A protein surface that mixes oily and charged groups poses a double problem: a partner must cover the nonpolar parts without stranding polar ones away from water. The target here, a four helix bundle protein from the Bacteroidota/Chlorobiota group, presents such a surface across its helices and loops.

Target sequence: MFLHFGTYTIMENEYDSFEDLWIWQEAMQICYEIYDCMKNCRDFKLRDQICDSSVSIPSNIAEGFELNTDRAFIRHLYISKGSGGELRTQLYVAIRQNYIPEIKGQQLVNRIKRLCAGIQNFITARKNNSHRKPT

Starting sequence of the 89-residue minibinder: MDKEEVEALKKAMKRYLKLLEKPDVDEDRAQLIFVDAGTNAYFKLEDEDPEFAAFIKNSEVTIYQAPPEEAKEIAIKVVKEILKYLDEQ

This is the structural model for those sequences.
Amino acid sequence: MFLHFGTYTIMENEYDSFEDLWIWQEAMQICYEIYDCMKNCRDFKLRDQICDSSVSIPSNIAEGFELNTDRAFIRHLYISKGSGGELRTQLYVAIRQNYIPEIKGQQLVNRIKRLCAGIQNFITARKNNSHRKPT
Amino acid sequence: MDKEEVEALKKAMKRYLKLLEKPDVDEDRAQLIFVDAGTNAYFKLEDEDPEFAAFIKNSEVTIYQAPPEEAKEIAIKVVKEILKYLDEQ
């Protein structure tokens, strides 16, 4: 009996990868809300920085996952978390300038904090798992 | 959590369970699916039921410390416990 028979099985479903991750889905929802909140902001420099940071979070999750090693995934998850810190900083500025209603802005800040904690959970999980592998 | 949020999380956990139960899912893939399921559930439950959320978080450690050949079975059992919890809400 060949144990390798399963290795030749074609994945019948599309690869369900970063799009299935909760951290990616949540990052995308935050990104959409950021674009909605900043749509009519006339401080174009801050708006562009906020929107870029919001896109960077899910983009790095996806890129790290597609590079298909724990090391690359962990590295890009740290970059995503860093972009989350940038976005929160920029949101505090936007709230202070009254570009975003204070209640909505604080809700977004809290959502990003939870997202970054979730990203850290994935980092921790993949670090623990990599200790069980040769590389 | 309101009733709609509970039902959405149940649907997600049922999907994670179906993925974990696929015969072609190895231990590494099972760990990834579980950390996704656990992270999703943990951050929705941490304020409402800190003790059950702690169970979820501790289960990640249990899976990592288990022999690799047992990791998938443990992940399945924990996701089933999350579903059982949600059914009682």

The starting design engages mainly through its second helix, which lies along target Trp22, Phe122 and Ala125. Each step changes the current lead, the best design so far, and is compared with it. All structures and binding effects are computed estimates that would need confirming by experiment.

## Step 1: E46Y

The predicted affinity with E46Y roughly equals that of the starting design. Binder Glu46, on helix 2, only grazes target Arg114, and tyrosine finds no lasting partner. Little seems to be given up or gained, and the start remains the lead.

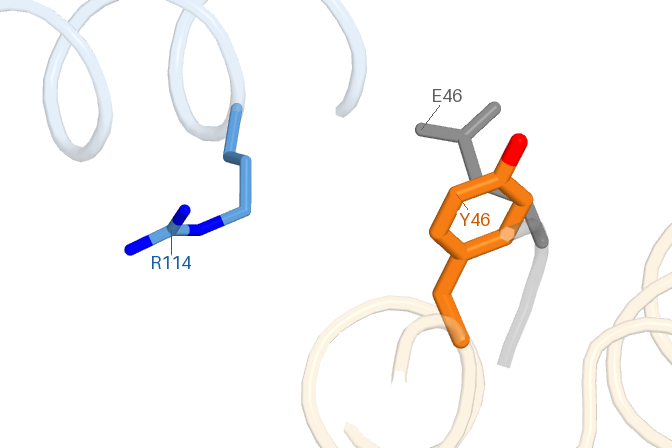
E46Y beside target Arg114, with the old side chain gray, the new one orange and target residues blue. The close-ups each come from a single predicted structure, whose polar contacts are dashed; some don't hold up in repeat predictions, and the text doesn't count them.

## Step 2: L32F

L32F is predicted to enhance affinity. Binder Leu32, on helix 2, rests against target Phe122, whereas phenylalanine also reaches Tyr15, Leu21, Phe65, Phe73 and Arg126. The larger, flat ring appears to fill an aromatic pocket that leucine leaves partly empty. Salt bridges also form from binder Arg29 to target Asp16, and from binder Glu46 and Asp47 to target Arg114. The change is kept.

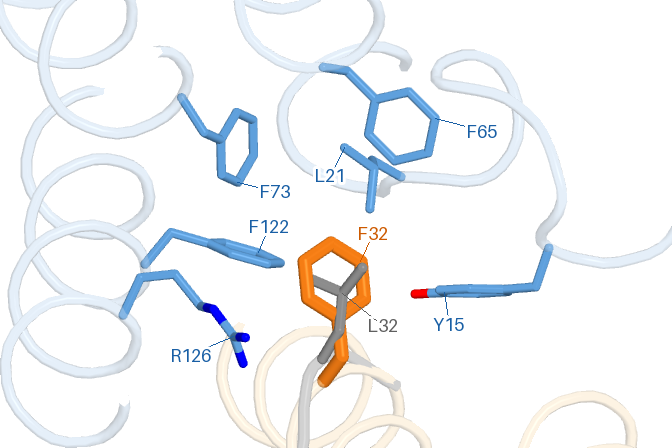
L32F among target Tyr15, Leu21, Phe65, Phe73, Phe122 and Arg126.

## Step 3: R15Y and E46N

With R15Y and E46N, the design is likely a poorer binder than the current lead. Binder Arg15, on helix 1, pairs with target Glu14 and Asp20, while tyrosine merely brushes that loop. Asn46 gives up the salt bridge to target Arg114, and binder Asp47 loses its own. Lost charge pairing is a plausible cause, though the two changes cannot be separated. Both are dropped.

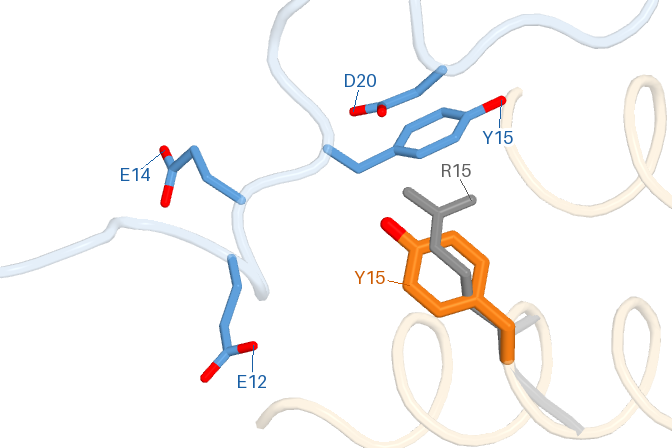
R15Y near target Glu14, Tyr15 and Asp20.

## Step 4: F32H

The computed effect of F32H is strongly unfavorable for binding. The model no longer places the binder reliably, so there are no new contacts to read. Histidine is smaller and more polar than phenylalanine, and its nitrogens would probably lack partners among the target's hydrocarbon rings. Binder Phe32 stays.

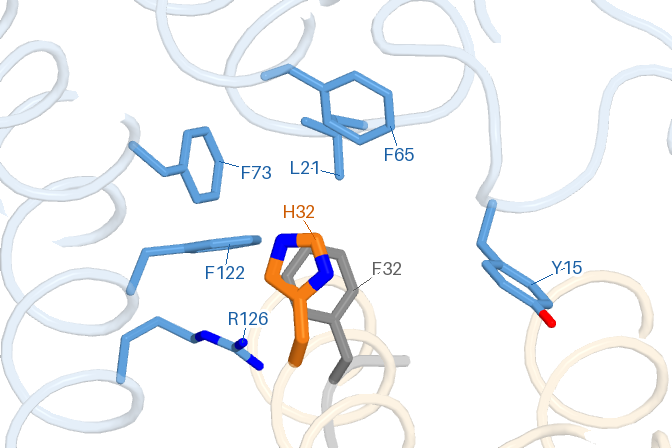
F32H with target Leu21, Phe65, Phe73 and Phe122.

## Step 5: D36L and L83I

There is reason to expect that D36L with L83I makes binding much weaker. Again, no dependable bound arrangement emerges. Binder Asp36, on helix 2, hydrogen-bonds to target Tyr15 and the backbone of Trp22, which leucine's side chain cannot do. Binder Leu83, on helix 4, has no regular contact with the target. Position 36 is thus the likelier culprit, although an effect of Ile83 on the fold is possible. Neither change is kept.

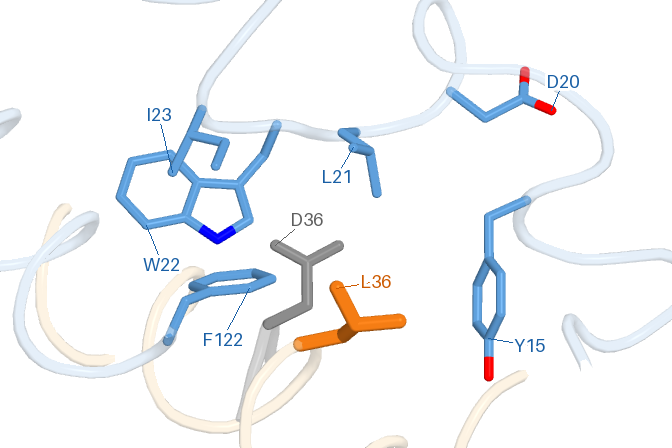
D36L beside target Tyr15, Leu21, Trp22 and Phe122.

## Step 6: Q31H, E60F and A71I

Given Q31H, E60F and A71I, the binder will likely bind the target better. On helix 2, Gln31 hydrogen-bonds to target Arg126 and touches Asn129; histidine lies against Ala125 instead. On helix 3, Phe60 settles against target Asn121, which glutamate hardly reached. On helix 4, Ile71 just reaches target Arg132, which also gains a hydrogen bond from the backbone of binder Ile63. Better coverage of this flank may explain the gain, but no single change can be credited. All three carry forward.

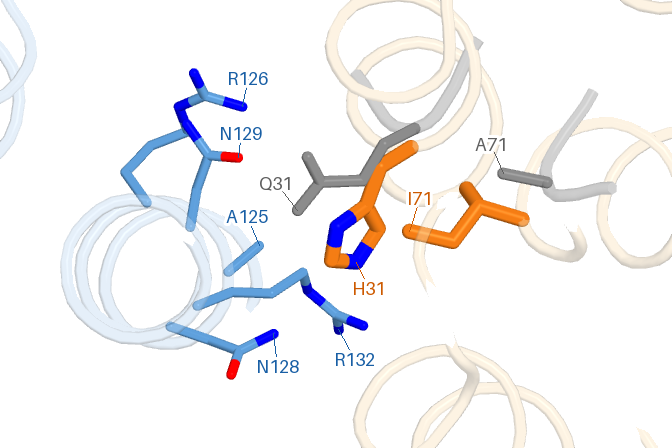
Q31H and A71I near target Ala125, Arg126, Asn129 and Arg132.

## Step 7: F32Y

The predicted affinity with F32Y trails far behind that of the current lead. Tyrosine still meets target Phe65, Phe73, Phe122 and Arg126, but loses Tyr15 and Leu21. Its added hydroxyl probably shifts the ring or is costly to bury, suggesting that aromatic character alone does not satisfy this pocket. The lead keeps phenylalanine.

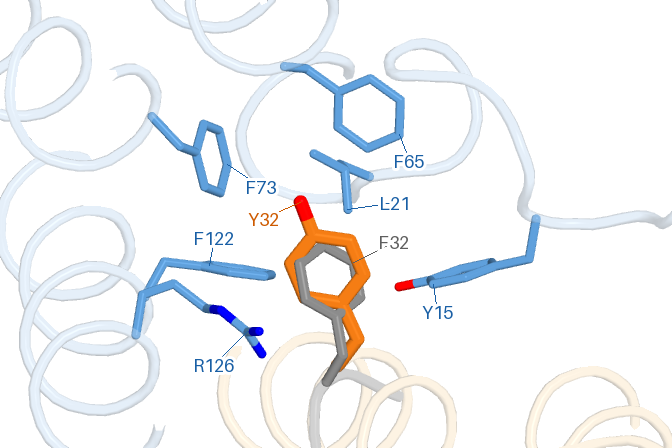
F32Y among target Tyr15, Leu21, Phe65, Phe73 and Phe122.

## Step 8: F32K

F32K is predicted to reduce affinity sharply. The packing of binder Phe32 gives way to a complex too uncertain to interpret. Lysine would bring a charge into a largely nonpolar pocket beside the positive target Arg126, so a penalty for burying polar groups could explain this result along with those for histidine and tyrosine. It is discarded.

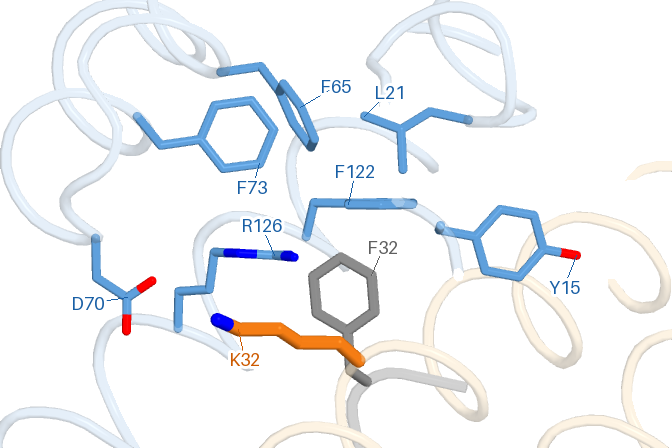
F32K with target Phe65, Asp70, Phe73, Phe122 and Arg126.

## Step 9: Y16M, F43W and D47N

Y16M, F43W and D47N together likely make a much poorer binder than the current lead. On helix 1, Met16 touches target Tyr15 as tyrosine did. On helix 2, Trp43 retains target Trp22 and Arg114 but loses Ala117, and Asn47 reduces a salt bridge with Arg114 to a glancing contact. The lost charge or the bulkier ring could be responsible, and methionine is not cleared either. The lead is unchanged.

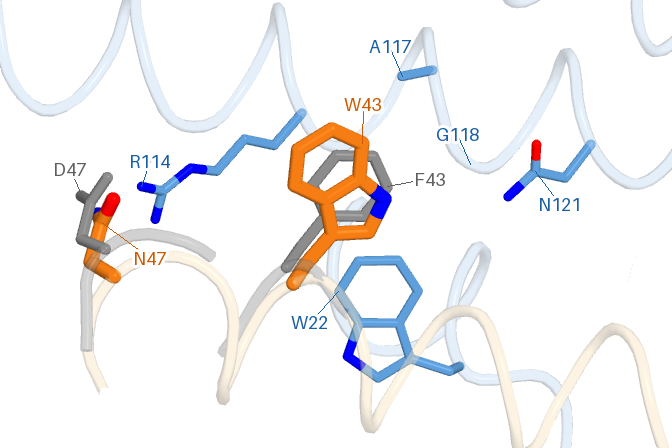
F43W and D47N near target Trp22, Arg114 and Ala117.

## Step 10: E46F

The modelled effect of E46F is unfavorable for binding. Binder Glu46 forms a salt bridge with target Arg114, and phenylalanine offers no stable contact in its place. Tyrosine made little difference here in step 1, before that bridge existed, so the value of a side chain seems to depend on the surrounding interface. Glutamate is retained.

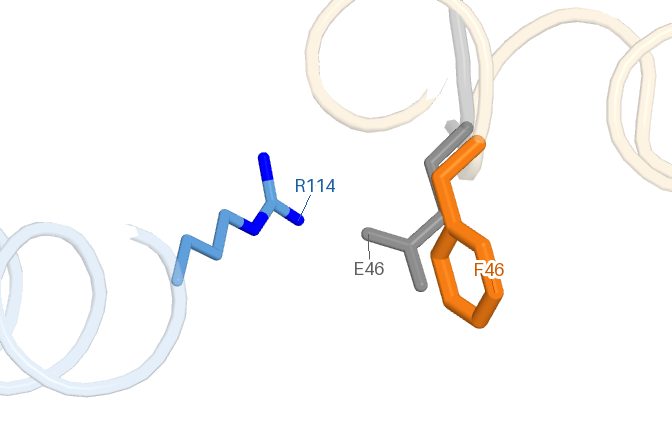
E46F beside target Arg114.

## Step 11: R29F and I71M

R29F with I71M is expected to make binding neither stronger nor weaker. Binder Arg29, on helix 2, hydrogen-bonds to the backbone of target Tyr15 and pairs with Asp16; phenylalanine instead leans on Met1 and Tyr15. Binder Met71 meets target Arg132 more fully than isoleucine does. New packing may offset the lost polar bonds, and the current lead stands.

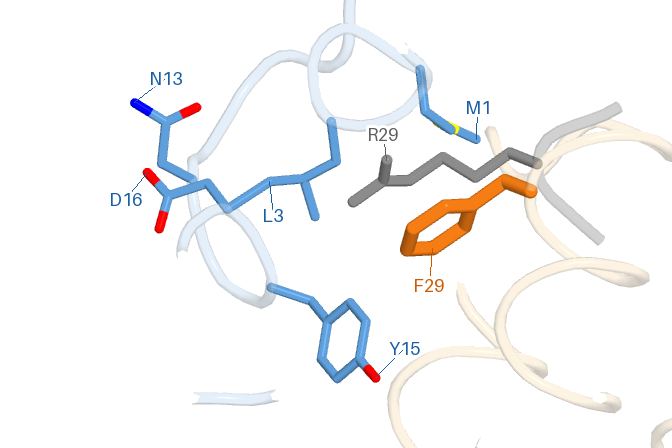
R29F near target Met1, Tyr15 and Asp16.

## Step 12: L19A

With L19A, the binder will likely bind the target better. Leucine and alanine at this helix 1 position both touch target Tyr15. Binder Lys22 gains a salt bridge to target Glu14, while binder Arg29 loses its bridge to Asp16. The smaller side chain may let the target's loop settle more comfortably, but the contacts do not clearly explain the gain. This becomes the lead.

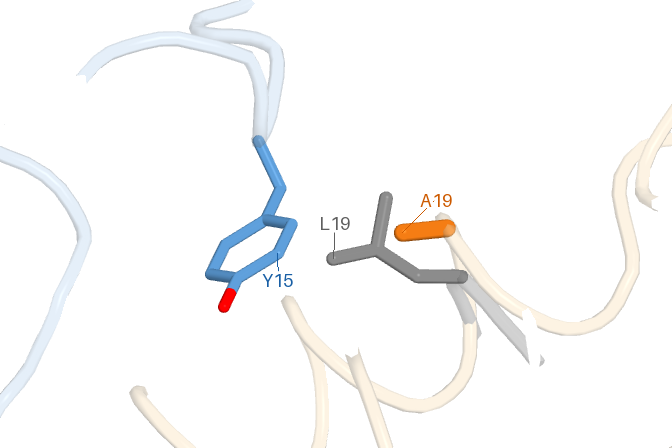
L19A against target Tyr15.

## Step 13: R15K and Y64G

The predicted affinity with R15K and Y64G exceeds that of the current lead. Binder Lys15 preserves the salt bridge to target Asp20 and adds packing along Asn13, Glu14 and Tyr15. On helix 3, Gly64 gives up contact with target Asn128 but keeps the backbone hydrogen bond to Arg132, which needs no side chain. Binder His31 and the backbone of Asp28 also gain hydrogen bonds to target Arg126. Either change could underlie the improvement, and both are kept.

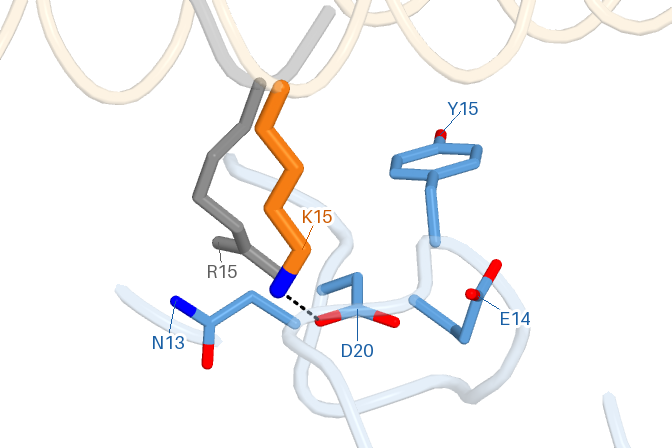
R15K along target Asn13, Glu14, Tyr15 and Asp20.

## Step 14: A19V and D36S

A19V with D36S is predicted to be strongly affinity-reducing. Binder Val19 still touches target Tyr15. Ser36 retains target Phe122 but loses Leu21 and the hydrogen bonds to Tyr15 and the Trp22 backbone, perhaps because it is too short. This echoes step 5, although valine may also crowd the loop, and neither step isolates Asp36. The pair is dropped.

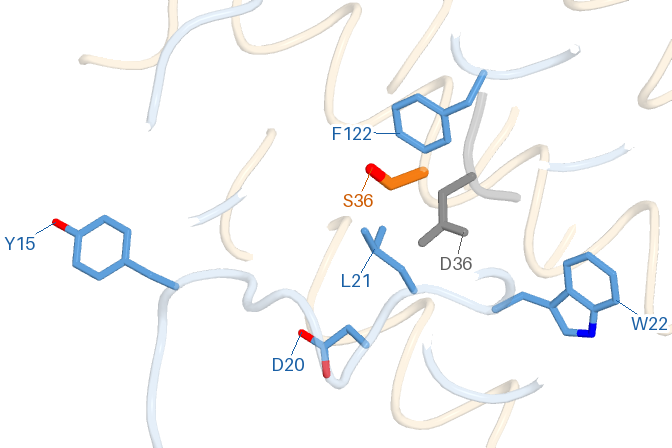
D36S near target Tyr15, Leu21, Trp22 and Phe122.

## Step 15: F43T

F43T likely leaves the binder on par with the current lead. Threonine maintains contact with target Trp22 and Arg114 while giving up Ala117 and Gly118. Those latter contacts apparently contribute little, which also makes the loss of Ala117 an unconvincing explanation for step 9. With no predicted gain, binder Phe43 stays.

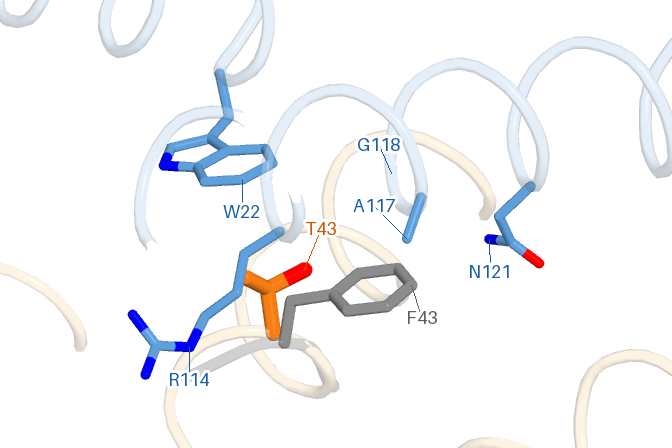
F43T with target Trp22, Arg114, Ala117 and Gly118.

## Step 16: D28A

The computed effect of D28A is unfavorable for binding. Binder Asp28, on helix 2, sits near the like-charged target Asp70, but forms a salt bridge with Arg126 and a hydrogen bond with Asn129. Alanine keeps only the backbone bond to Arg126, and binder His31 loses its hydrogen bond to that residue too. The polar network seems worth more than relief from repulsion, so aspartate remains.

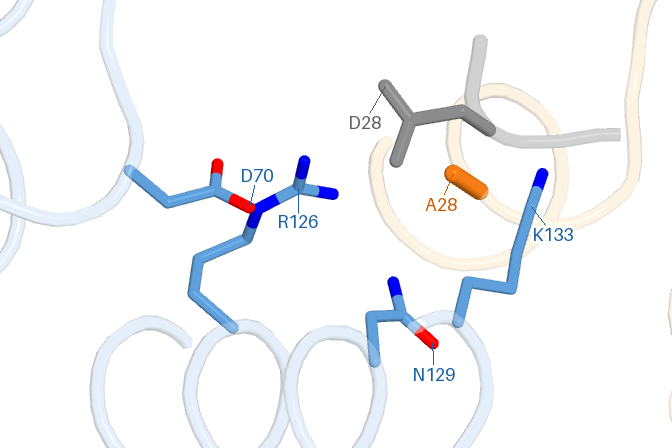
D28A near target Asp70, Arg126 and Asn129.

## Step 17: K22N and H31Y

There is reason to expect that K22N with H31Y makes binding much weaker. In a binder loop, Asn22 forfeits the salt bridge to target Glu14. Binder Tyr31 still touches target Ala125 and Asn129 but loses Arg126, and binder Lys15 parts from target Asp20. Polar links fail on both sides of the pocket, so the cost cannot be assigned to one change. Neither is kept.

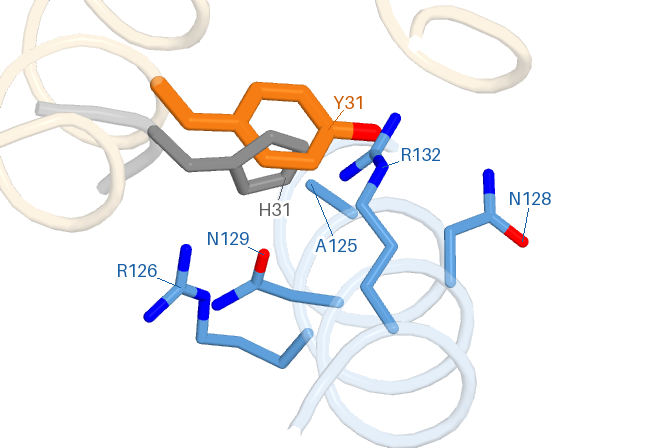
H31Y near target Ala125, Arg126 and Asn129.

## The resulting design

The best design is the lead from step 13, carrying R15K, L19A, Q31H, L32F, E60F, Y64G and A71I. It is predicted to bind far better than the start, with a confidently modelled interface.

Final sequence: MDKEEVEALKKAMKKYLKALEKPDVDEDRAHFIFVDAGTNAYFKLEDEDPEFAAFIKNSFVTIGQAPPEEIKEIAIKVVKEILKYLDEQ

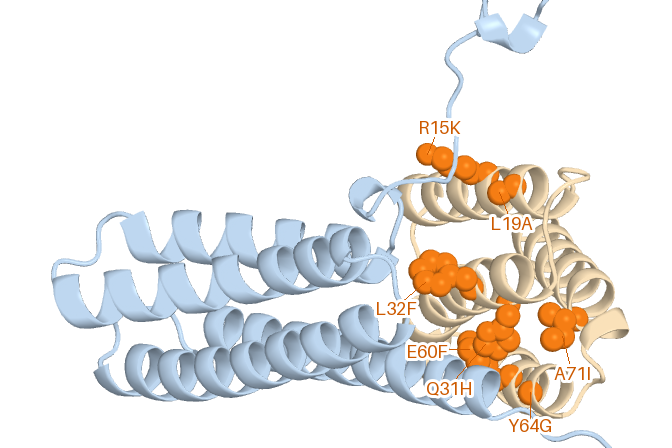
The whole final complex, with the target pale blue, the binder pale orange and side chains that differ from the start as orange spheres.

## What this target wants

Above all, the predictions favor phenylalanine at binder position 32, in the pocket of target Leu21, Phe65, Phe73 and Phe122. Leucine appears to underfill it, and histidine, tyrosine and lysine fare far worse. Binder Val35, Thr39 and Asn40 extend the interface toward target Trp22, though none is varied.

Around this core, the predictions favor matched polar groups: binder Asp28 for target Arg126 and Asn129, and Glu46 for Arg114, although that bridge is not among the final model's contacts. Combined changes give more tentative support to binder Asp36 against target Tyr15 and the Trp22 backbone, Lys15 and Lys22 against the acidic loop, Asp47, and the His31, Phe60, Gly64 and Ile71 flank. Small alanine is preferred to leucine at position 19, while positions 29 and 43 appear to allow some latitude. The main things to avoid are polar groups in the aromatic pocket and the removal of rim charges without a compensating contact.